# Reshaping a nanobody against a bacterial ferredoxin

Our target was a bacterial 2Fe-2S ferredoxin, a small iron-sulfur protein. The site was largely helical, mixing charged side chains with nonpolar patches.

The target sequence: MDALSTCIETLGLNKIQRHVFICADQTQPKCCDKATSLDAWAYLKRRLKELQLDIPTATNPAPIFRTKANCLRVCQQGPILVVYPDGVWYHSAVPQVIERIIQDHLIGNQIVQDYAFLVHPLSGLSAVAPPETSPPSDS

The starting nanobody: QVQLQESGGGLVQAGGSLRLSCKASGITVSEVINTWYRQAPGKERELVALITKSGVIITVDSVKGRFTISRDNVQNTVYLEMNNLKPEDTAVYYCNAWDDETDDDYWGQGTQVTVSS

Modelled complex:
């Protein structure tokens, strides 16, 4: 088994049902200062790990993935956090708010209304066909 | 070479107060996330209070308003101030330091807190 196949199995990449993105470590800290955003990012990682939500387990085979992004293009009222495919965008995602998002939204399937500023689920898109297994044609 | 040493536990009557200390060596407490956990007999370890690198504090609802986590960067020590103690607070209390850049976890040996009714 090659290194990428090992990553897929270990991380459960083909089992993800939710992916959390948070604006952190920004080159230009327009939405909030960098220390605040890195604090929020560290808290998110820690809590998902503690709750065993970030890797597949026997009781929770669908891990919640998390990624820090240098910019989510919403440059105010940070940290900005979005949950996909739910399409729920949160402002002011400091650790206290992240804890509510984890418990109420990620575990309990209830949007944290106080901090949600957009709900636009990613649904109804056509499936993208997997690449063909035949040799590539001349490019 | 990283060591966390808890102290300040003991027996106290309900309504009383204790201050737990976690002296760190080999790491700098302001450069990691510090957490107090507790474990009662027959139960899983649970988070009690956490302080982030920038000083943001999270306290679980069951102890909010009664317990306060703090950090003394000069003494390189993390504290848990416990007030209005209840018998259900009886547990072994552990301090933890987590370096989010290296993903290294460090644990103390634990200190017993017993609250009599």
């Amino acid at each position: 088994m090659d290194a990428l196949s090992t990553c897929i199995e270990t991380l459960g990449l083909n089992k993800i049902q939710r992916h959390v993105f948070i604006c952190a470590d920004q080159t230009q800290p327009k939405c909030c200062d960098k220390a605040t955003s890195l604090d929020a990012w560290a808290y998110l990682k820690r809590r998902l790990k503690e709750l065993q939500l970030d890797i597949p387990t026997a009781t929770n085979p669908a891990p919640i993935f998390r990624t820090k992004a240098n910019c989510l293009r919403v440059c105010q009222q940070g940290p900005i956090l979005v949950v996909y495919p739910d399409g729920v965008w949160y402002h002011s995602a400091v650790p206290q708010v992240i804890e509510r998002i984890i418990q109420d939204h990620l575990i309990g399937n209830q949007i944290v209304q106080d901090y949600a500023f957009l709900v636009h689920p990613l649904s109804g898109l056509s499936a993208v066909a997997p690449p063909e297994t035949s040799p590539p044609s001349d490019s | 070479q990283v060591q966390l040493q808890e102290s300040g536990g003991g027996l106290v009557q309900a309504g009383g107060s204790l201050r737990l200390s976690c002296k760190a060596s080999g790491i700098t407490v302001s450069e990691v996330i510090n957490t107090w956990y507790r474990q009662a007999p027959g139960k899983e370890r649970e988070l009690v209070a956490l302080i982030t690198k920038s000083g943001v504090i999270i306290t679980v609802d069951s102890v909010k308003g009664r317990f306060t986590i703090s950090r003394d960067n000069v003494q390189n020590t993390v504290y848990l101030e416990m007030n209005n103690l209840k018998p259900e607070d009886t547990a072994v209390y552990y301090c933890n330091a987590w370096d989010d850049e290296t993903d290294d976890d460090y644990w103390g040996q634990g200190t017993q807190v017993t609250v009599s009714s």

Residues are numbered sequentially along each chain, without an antibody scheme. On the target, one helix presented D39, A42, Y43, R46 and E50, with a neighbouring patch around P95 and Q96. The nanobody laid CDR2 across D39, Y43 and that patch, while CDR3 covered A42 and R46 and the framework reached E50.

Every structure and change in binding here came from a computer model's assessment of the interface, and none was measured.

## Round 1

We began with V56F and E101S, which gave a better predicted binder and became the running best. In CDR2, valine had reached only the target's P95, whereas phenylalanine also covered T36, D39 and V94. Position 101 in CDR3 made no lasting contact either way, so the broader ring was the likelier contributor, though it was not tested alone.

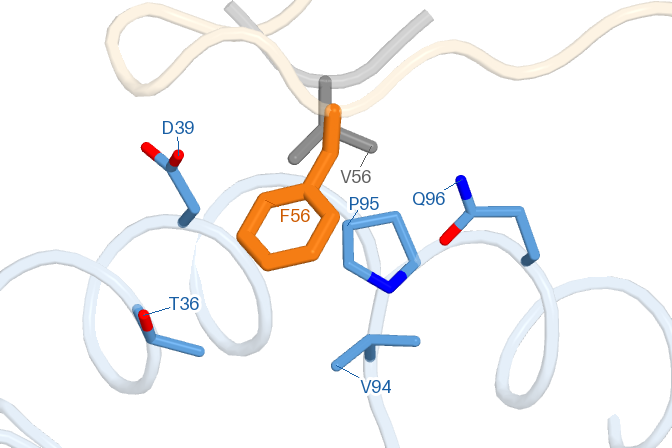
V56F beside target T36, D39, V94 and P95, with the old side chain gray, the new one orange and target residues blue. Dashes in these pictures mark polar contacts in a single prediction; a bond that most other predictions lack is treated as absent in the text.

## Round 2

Next came I33M and W98Y, a poorer predicted binder that was dropped. Methionine in CDR1 reached the target's Y43 and R46, and tyrosine in CDR3 kept tryptophan's contacts with A42 and R46. Elsewhere, though, the binder's F56 left T36 and D39, and its L47 left target R47, suggesting a less favourable overall fit.

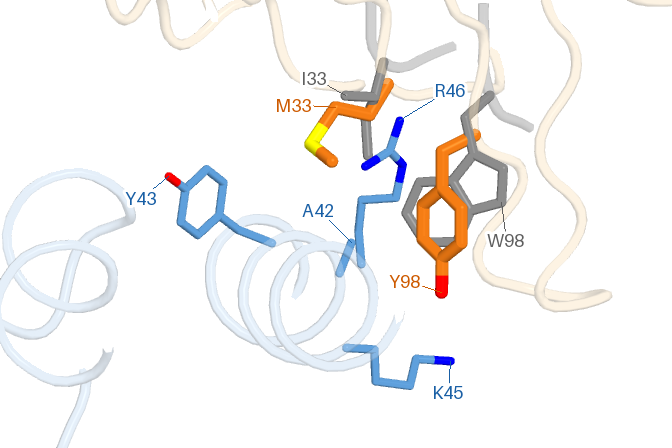
W98Y and I33M with target A42, Y43, K45 and R46.

## Round 3

L50F and F56H, both in CDR2, made a poorer predicted binder, so the running best stood. Position 50 still rested on the target's Y43, but histidine at 56 retained only P95. The smaller, more polar ring probably covered this patch less well.

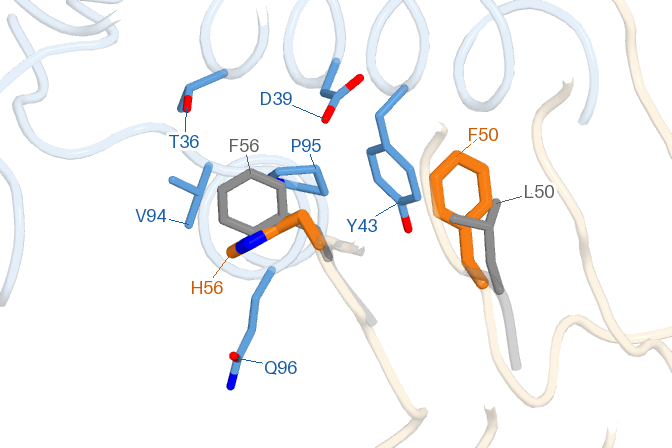
F56H and L50F near target T36, D39, Y43, V94 and P95.

## Round 4

With I33F and S54F, we had a better predicted binder, and both were carried forward. Isoleucine had only grazed the target's A42, while F33 lay against D39, A42 and Y43, plausibly filling a gap. In CDR2, F54 traded serine's side-chain hydrogen bond to target D39 for packing against A35 and D39, keeping the backbone hydrogen bond.

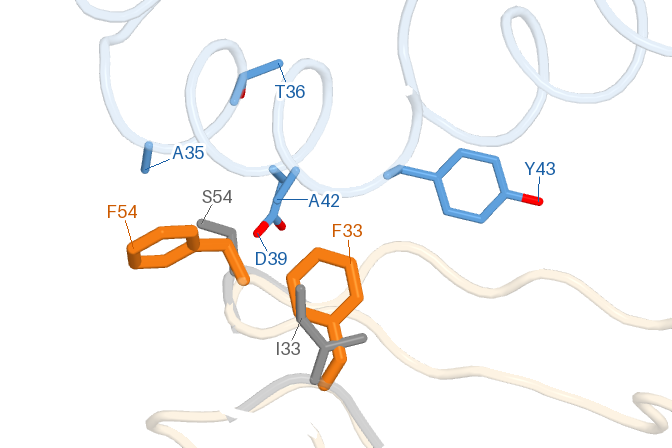
S54F and I33F alongside target A35, D39, A42 and Y43.

## Round 5

I57W, I58V and D103K left predicted binding about the same and were not kept. In CDR2, V58 added the target's E99 to isoleucine's contacts, while W57 lost a backbone hydrogen bond to Q96. In CDR3, K103 gave up a salt bridge with target K49 and sat near the like-charged K45. Gains and losses may have cancelled.

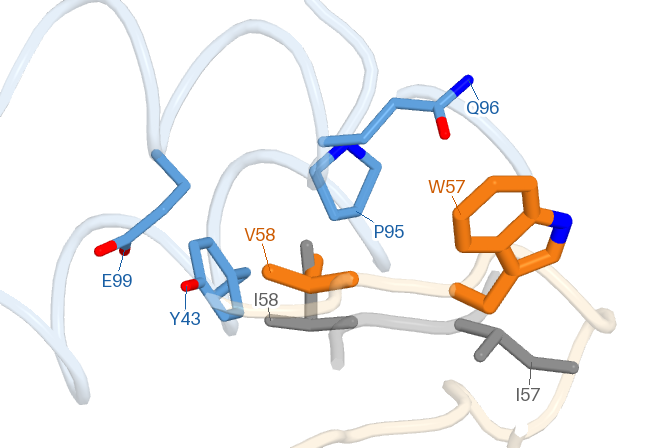
I58V and I57W with target Y43, P95, Q96 and E99.

## Round 6

Combining F33V, I58Y and D105W produced a far poorer predicted binder, which was discarded. The old residues had provided packing around the target's Y43 and, from D105 in CDR3, a salt bridge to R46. The variant could not be placed reliably, so we had no new contacts to explain the result.

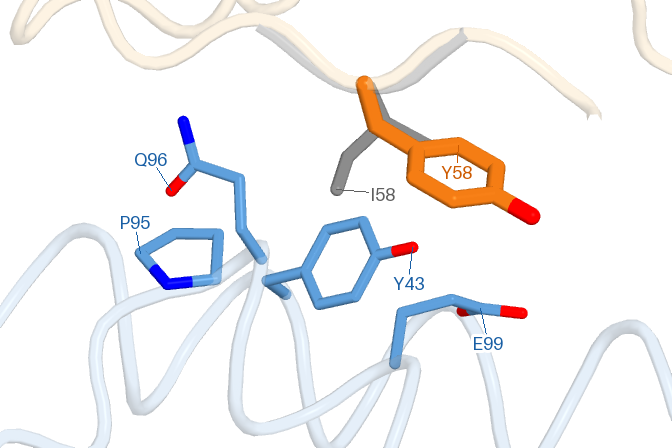
I58Y, laid onto the earlier design's pose, near target Y43, P95, Q96 and E99.

## Round 7

The substitutions I58A and D105A gave a far poorer predicted binder and went no further. A58 still touched the target's Y43 and P95 but no longer reached Q96, and A105 lost the salt bridge to R46. The binder's F33 also slipped off Y43. Either truncation could have been costly.

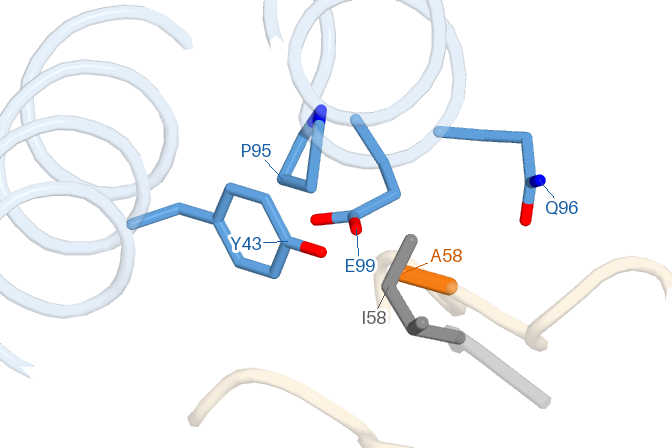
I58A beside target Y43, P95, Q96 and E99.

## Round 8

What about I58F and D105E? This was a far poorer predicted binder, leaving the running best unchanged. F58 gained the target's E99 but lost P95, and CDR2 lost backbone hydrogen bonds to D39 and Q96, perhaps because the ring displaced the loop. E105 kept the bridge to target R46, but the longer acid approached E50, where repulsion was possible.

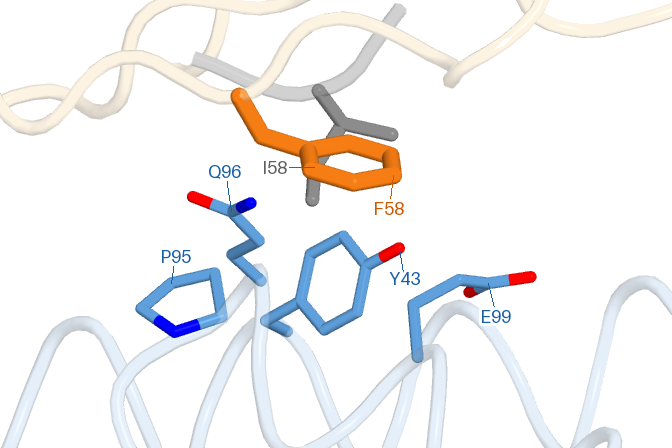
I58F with target Y43, P95, Q96 and E99.

## Round 9

F54S, I58V and D100R yielded a better predicted binder, our new running best. S54 recovered its side-chain hydrogen bond to the target's D39, and V58 added E99 while holding Y43, P95 and Q96. In CDR3, aspartate had simply rested against target A42; arginine also reached L38 and formed a salt bridge with D39. The binder's D103 lost its bridge to K49, but the gains apparently outweighed that. No single substitution could take the credit.

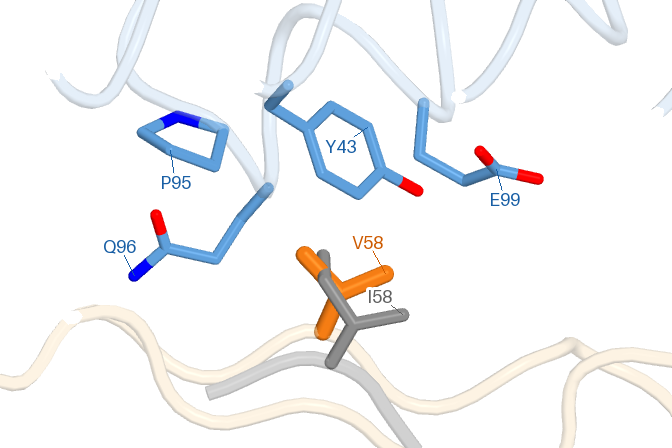
I58V among target Y43, P95, Q96 and E99.

## Round 10

Then came F33L and I57P, a far poorer predicted binder that was set aside. No dependable pose emerged, so any explanation was tentative. Leucine removed the ring lying against the target's D39, A42 and Y43. I57 had hardly touched the target, but proline may have distorted the CDR2 backbone.

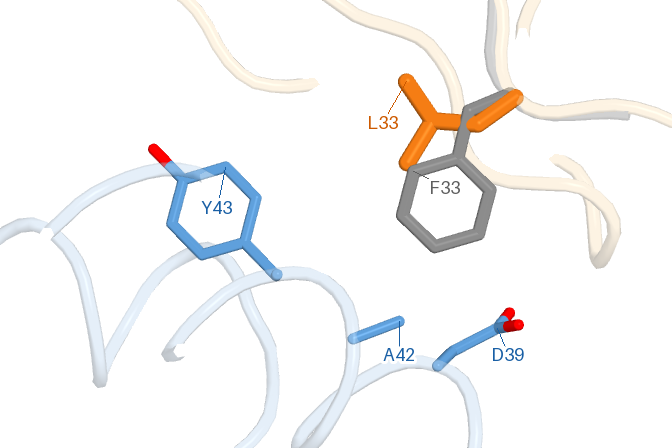
F33L, superimposed on the earlier design's pose, with target D39, A42 and Y43.

## Round 11

I57Q with W98Q made a far poorer predicted binder, and neither was retained. Position 57 still only brushed the target's Q96. Q98 hydrogen-bonded to target R46 but lost tryptophan's contact with A42, and the binder's R100 left A42 too. A polar bond seemed a poor exchange for a broad aromatic surface.

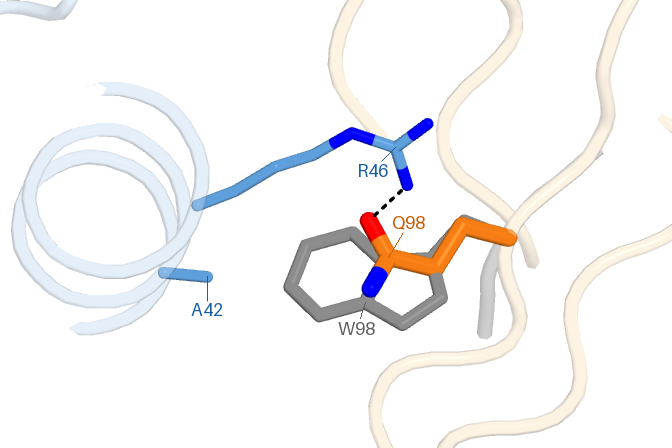
W98Q next to target A42 and R46.

## Round 12

In CDR2, T52N and S54M resulted in a far poorer predicted binder, so the running best stayed. Threonine and serine had both hydrogen-bonded to the target's D39, whereas their replacements scarcely met it. Short hydroxyl side chains probably suited that carboxylate in both reach and geometry.

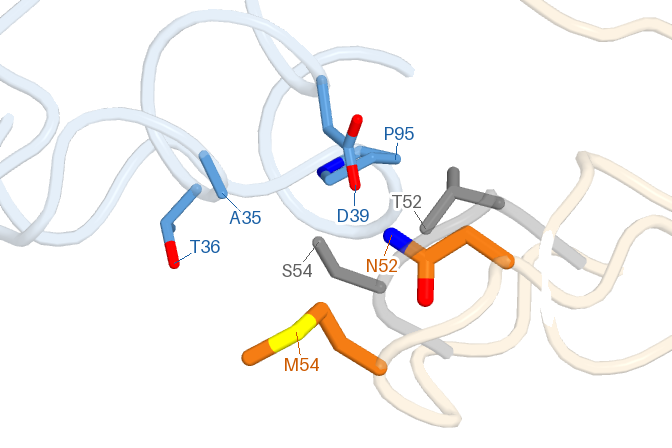
S54M and T52N near target A35, T36, D39 and P95.

## Round 13

W98E and R100K, both in CDR3, gave a far poorer predicted binder and were dropped. E98 formed a salt bridge with the target's R46 but left A42. K100 kept A42 while losing L38 and the bridge to D39. As with glutamine, a polar partner for R46 apparently could not replace the tryptophan ring.

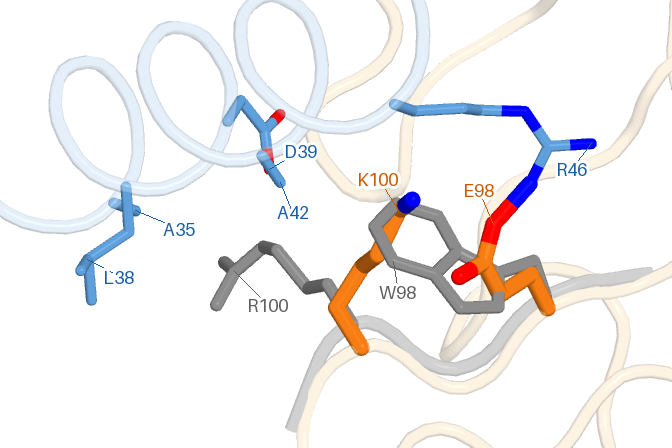
R100K and W98E with target L38, D39, A42 and R46.

## Round 14

After I57L and R100V, predicted binding was essentially unchanged, and the running best stood. Position 57 remained peripheral. Valine kept the target's A42 but, like lysine, lost L38 and the D39 salt bridge. That suggested arginine's extra contacts were dispensable, and pointed to W98E as the larger problem in the previous round.

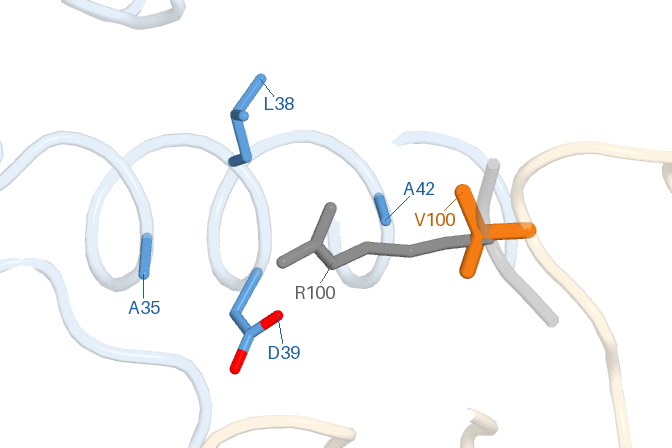
R100V beside target A35, L38, D39 and A42.

## Round 15

F56L, V58I and N96D together made a far poorer predicted binder, which was not kept. L56 lost the target's V94, and both I58 and the binder's T52 came away from P95. In CDR3, D96 turned a hydrogen bond with target R46 into a salt bridge. Looser packing or the cost of burying a charge might have outweighed that attraction.

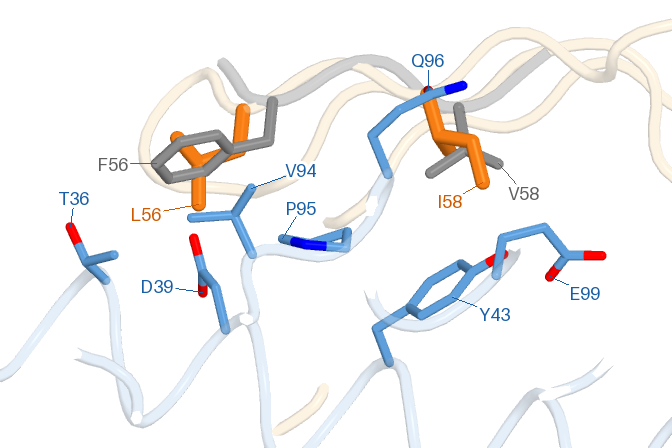
V58I and F56L with target T36, Y43, V94, P95, Q96 and E99.

## Round 16

With F33I and K53A, the nanobody was a poorer predicted binder, and both were discarded. Position 53 in CDR2 only skimmed the target's D39 before and after. Isoleucine at 33 reduced the ring's packing against D39, A42 and Y43 to a glancing contact with A42, making it the likelier cause.

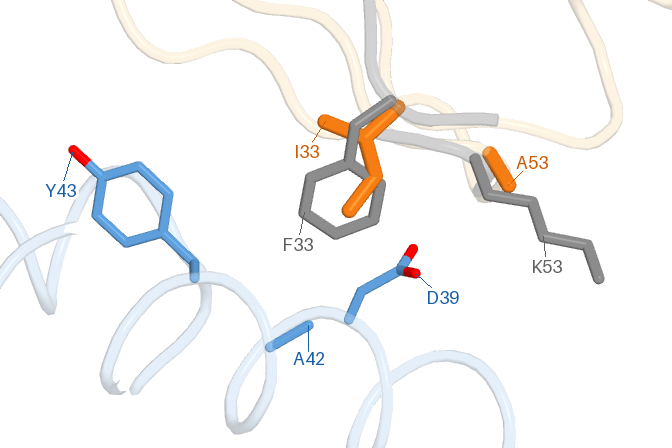
F33I and K53A near target D39, A42 and Y43.

## Round 17

F33L and V58W produced a far poorer predicted binder and were not carried forward. Both old side chains had rested on the target's Y43, but the new pose was too uncertain to read. Tryptophan may have been too bulky at 58, although losing the F33 ring could also have mattered.

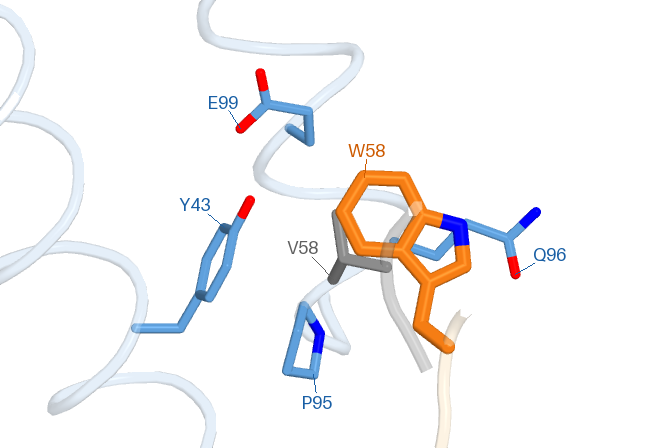
V58W, laid onto the earlier design's pose, with target Y43, P95, Q96 and E99.

## What this target wants from a binder

The overall best came from round 9 and was a far better predicted binder than the start, with a confidently modelled interface. It carried I33F, V56F, I58V, D100R and E101S.

Its sequence: QVQLQESGGGLVQAGGSLRLSCKASGITVSEVFNTWYRQAPGKERELVALITKSGFIVTVDSVKGRFTISRDNVQNTVYLEMNNLKPEDTAVYYCNAWDRSTDDDYWGQGTQVTVSS

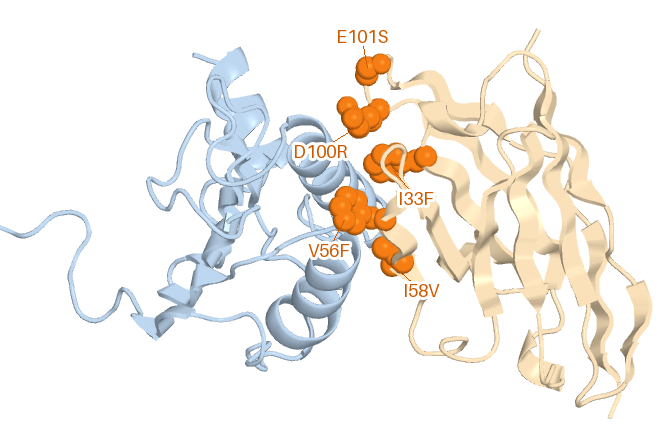
The whole final complex, with the target pale blue, the binder pale orange and side chains that differ from the start as orange spheres.

So what did the predictions favour? Because substitutions came in groups, these lessons are inferences. First came aromatic cover: the binder's F33 over target A42 and Y43, its F56 over V94 and P95, and its W98 over A42 and R46. Position 58 suited a compact branched side chain, valine or isoleucine.

Second, the target's charges had partners. Its D39 took hydrogen bonds from the binder's T52 and S54, although phenylalanine was tolerated at 54, and its R46 paired with the binder's N96 and D105. Position 100 accepted arginine or valine.

The predictions argued against alanine or aromatic rings at binder position 58, against replacing D105, and against trading the rings at 33, 56 or 98 for smaller or more polar side chains, even when that bought a hydrogen bond or salt bridge.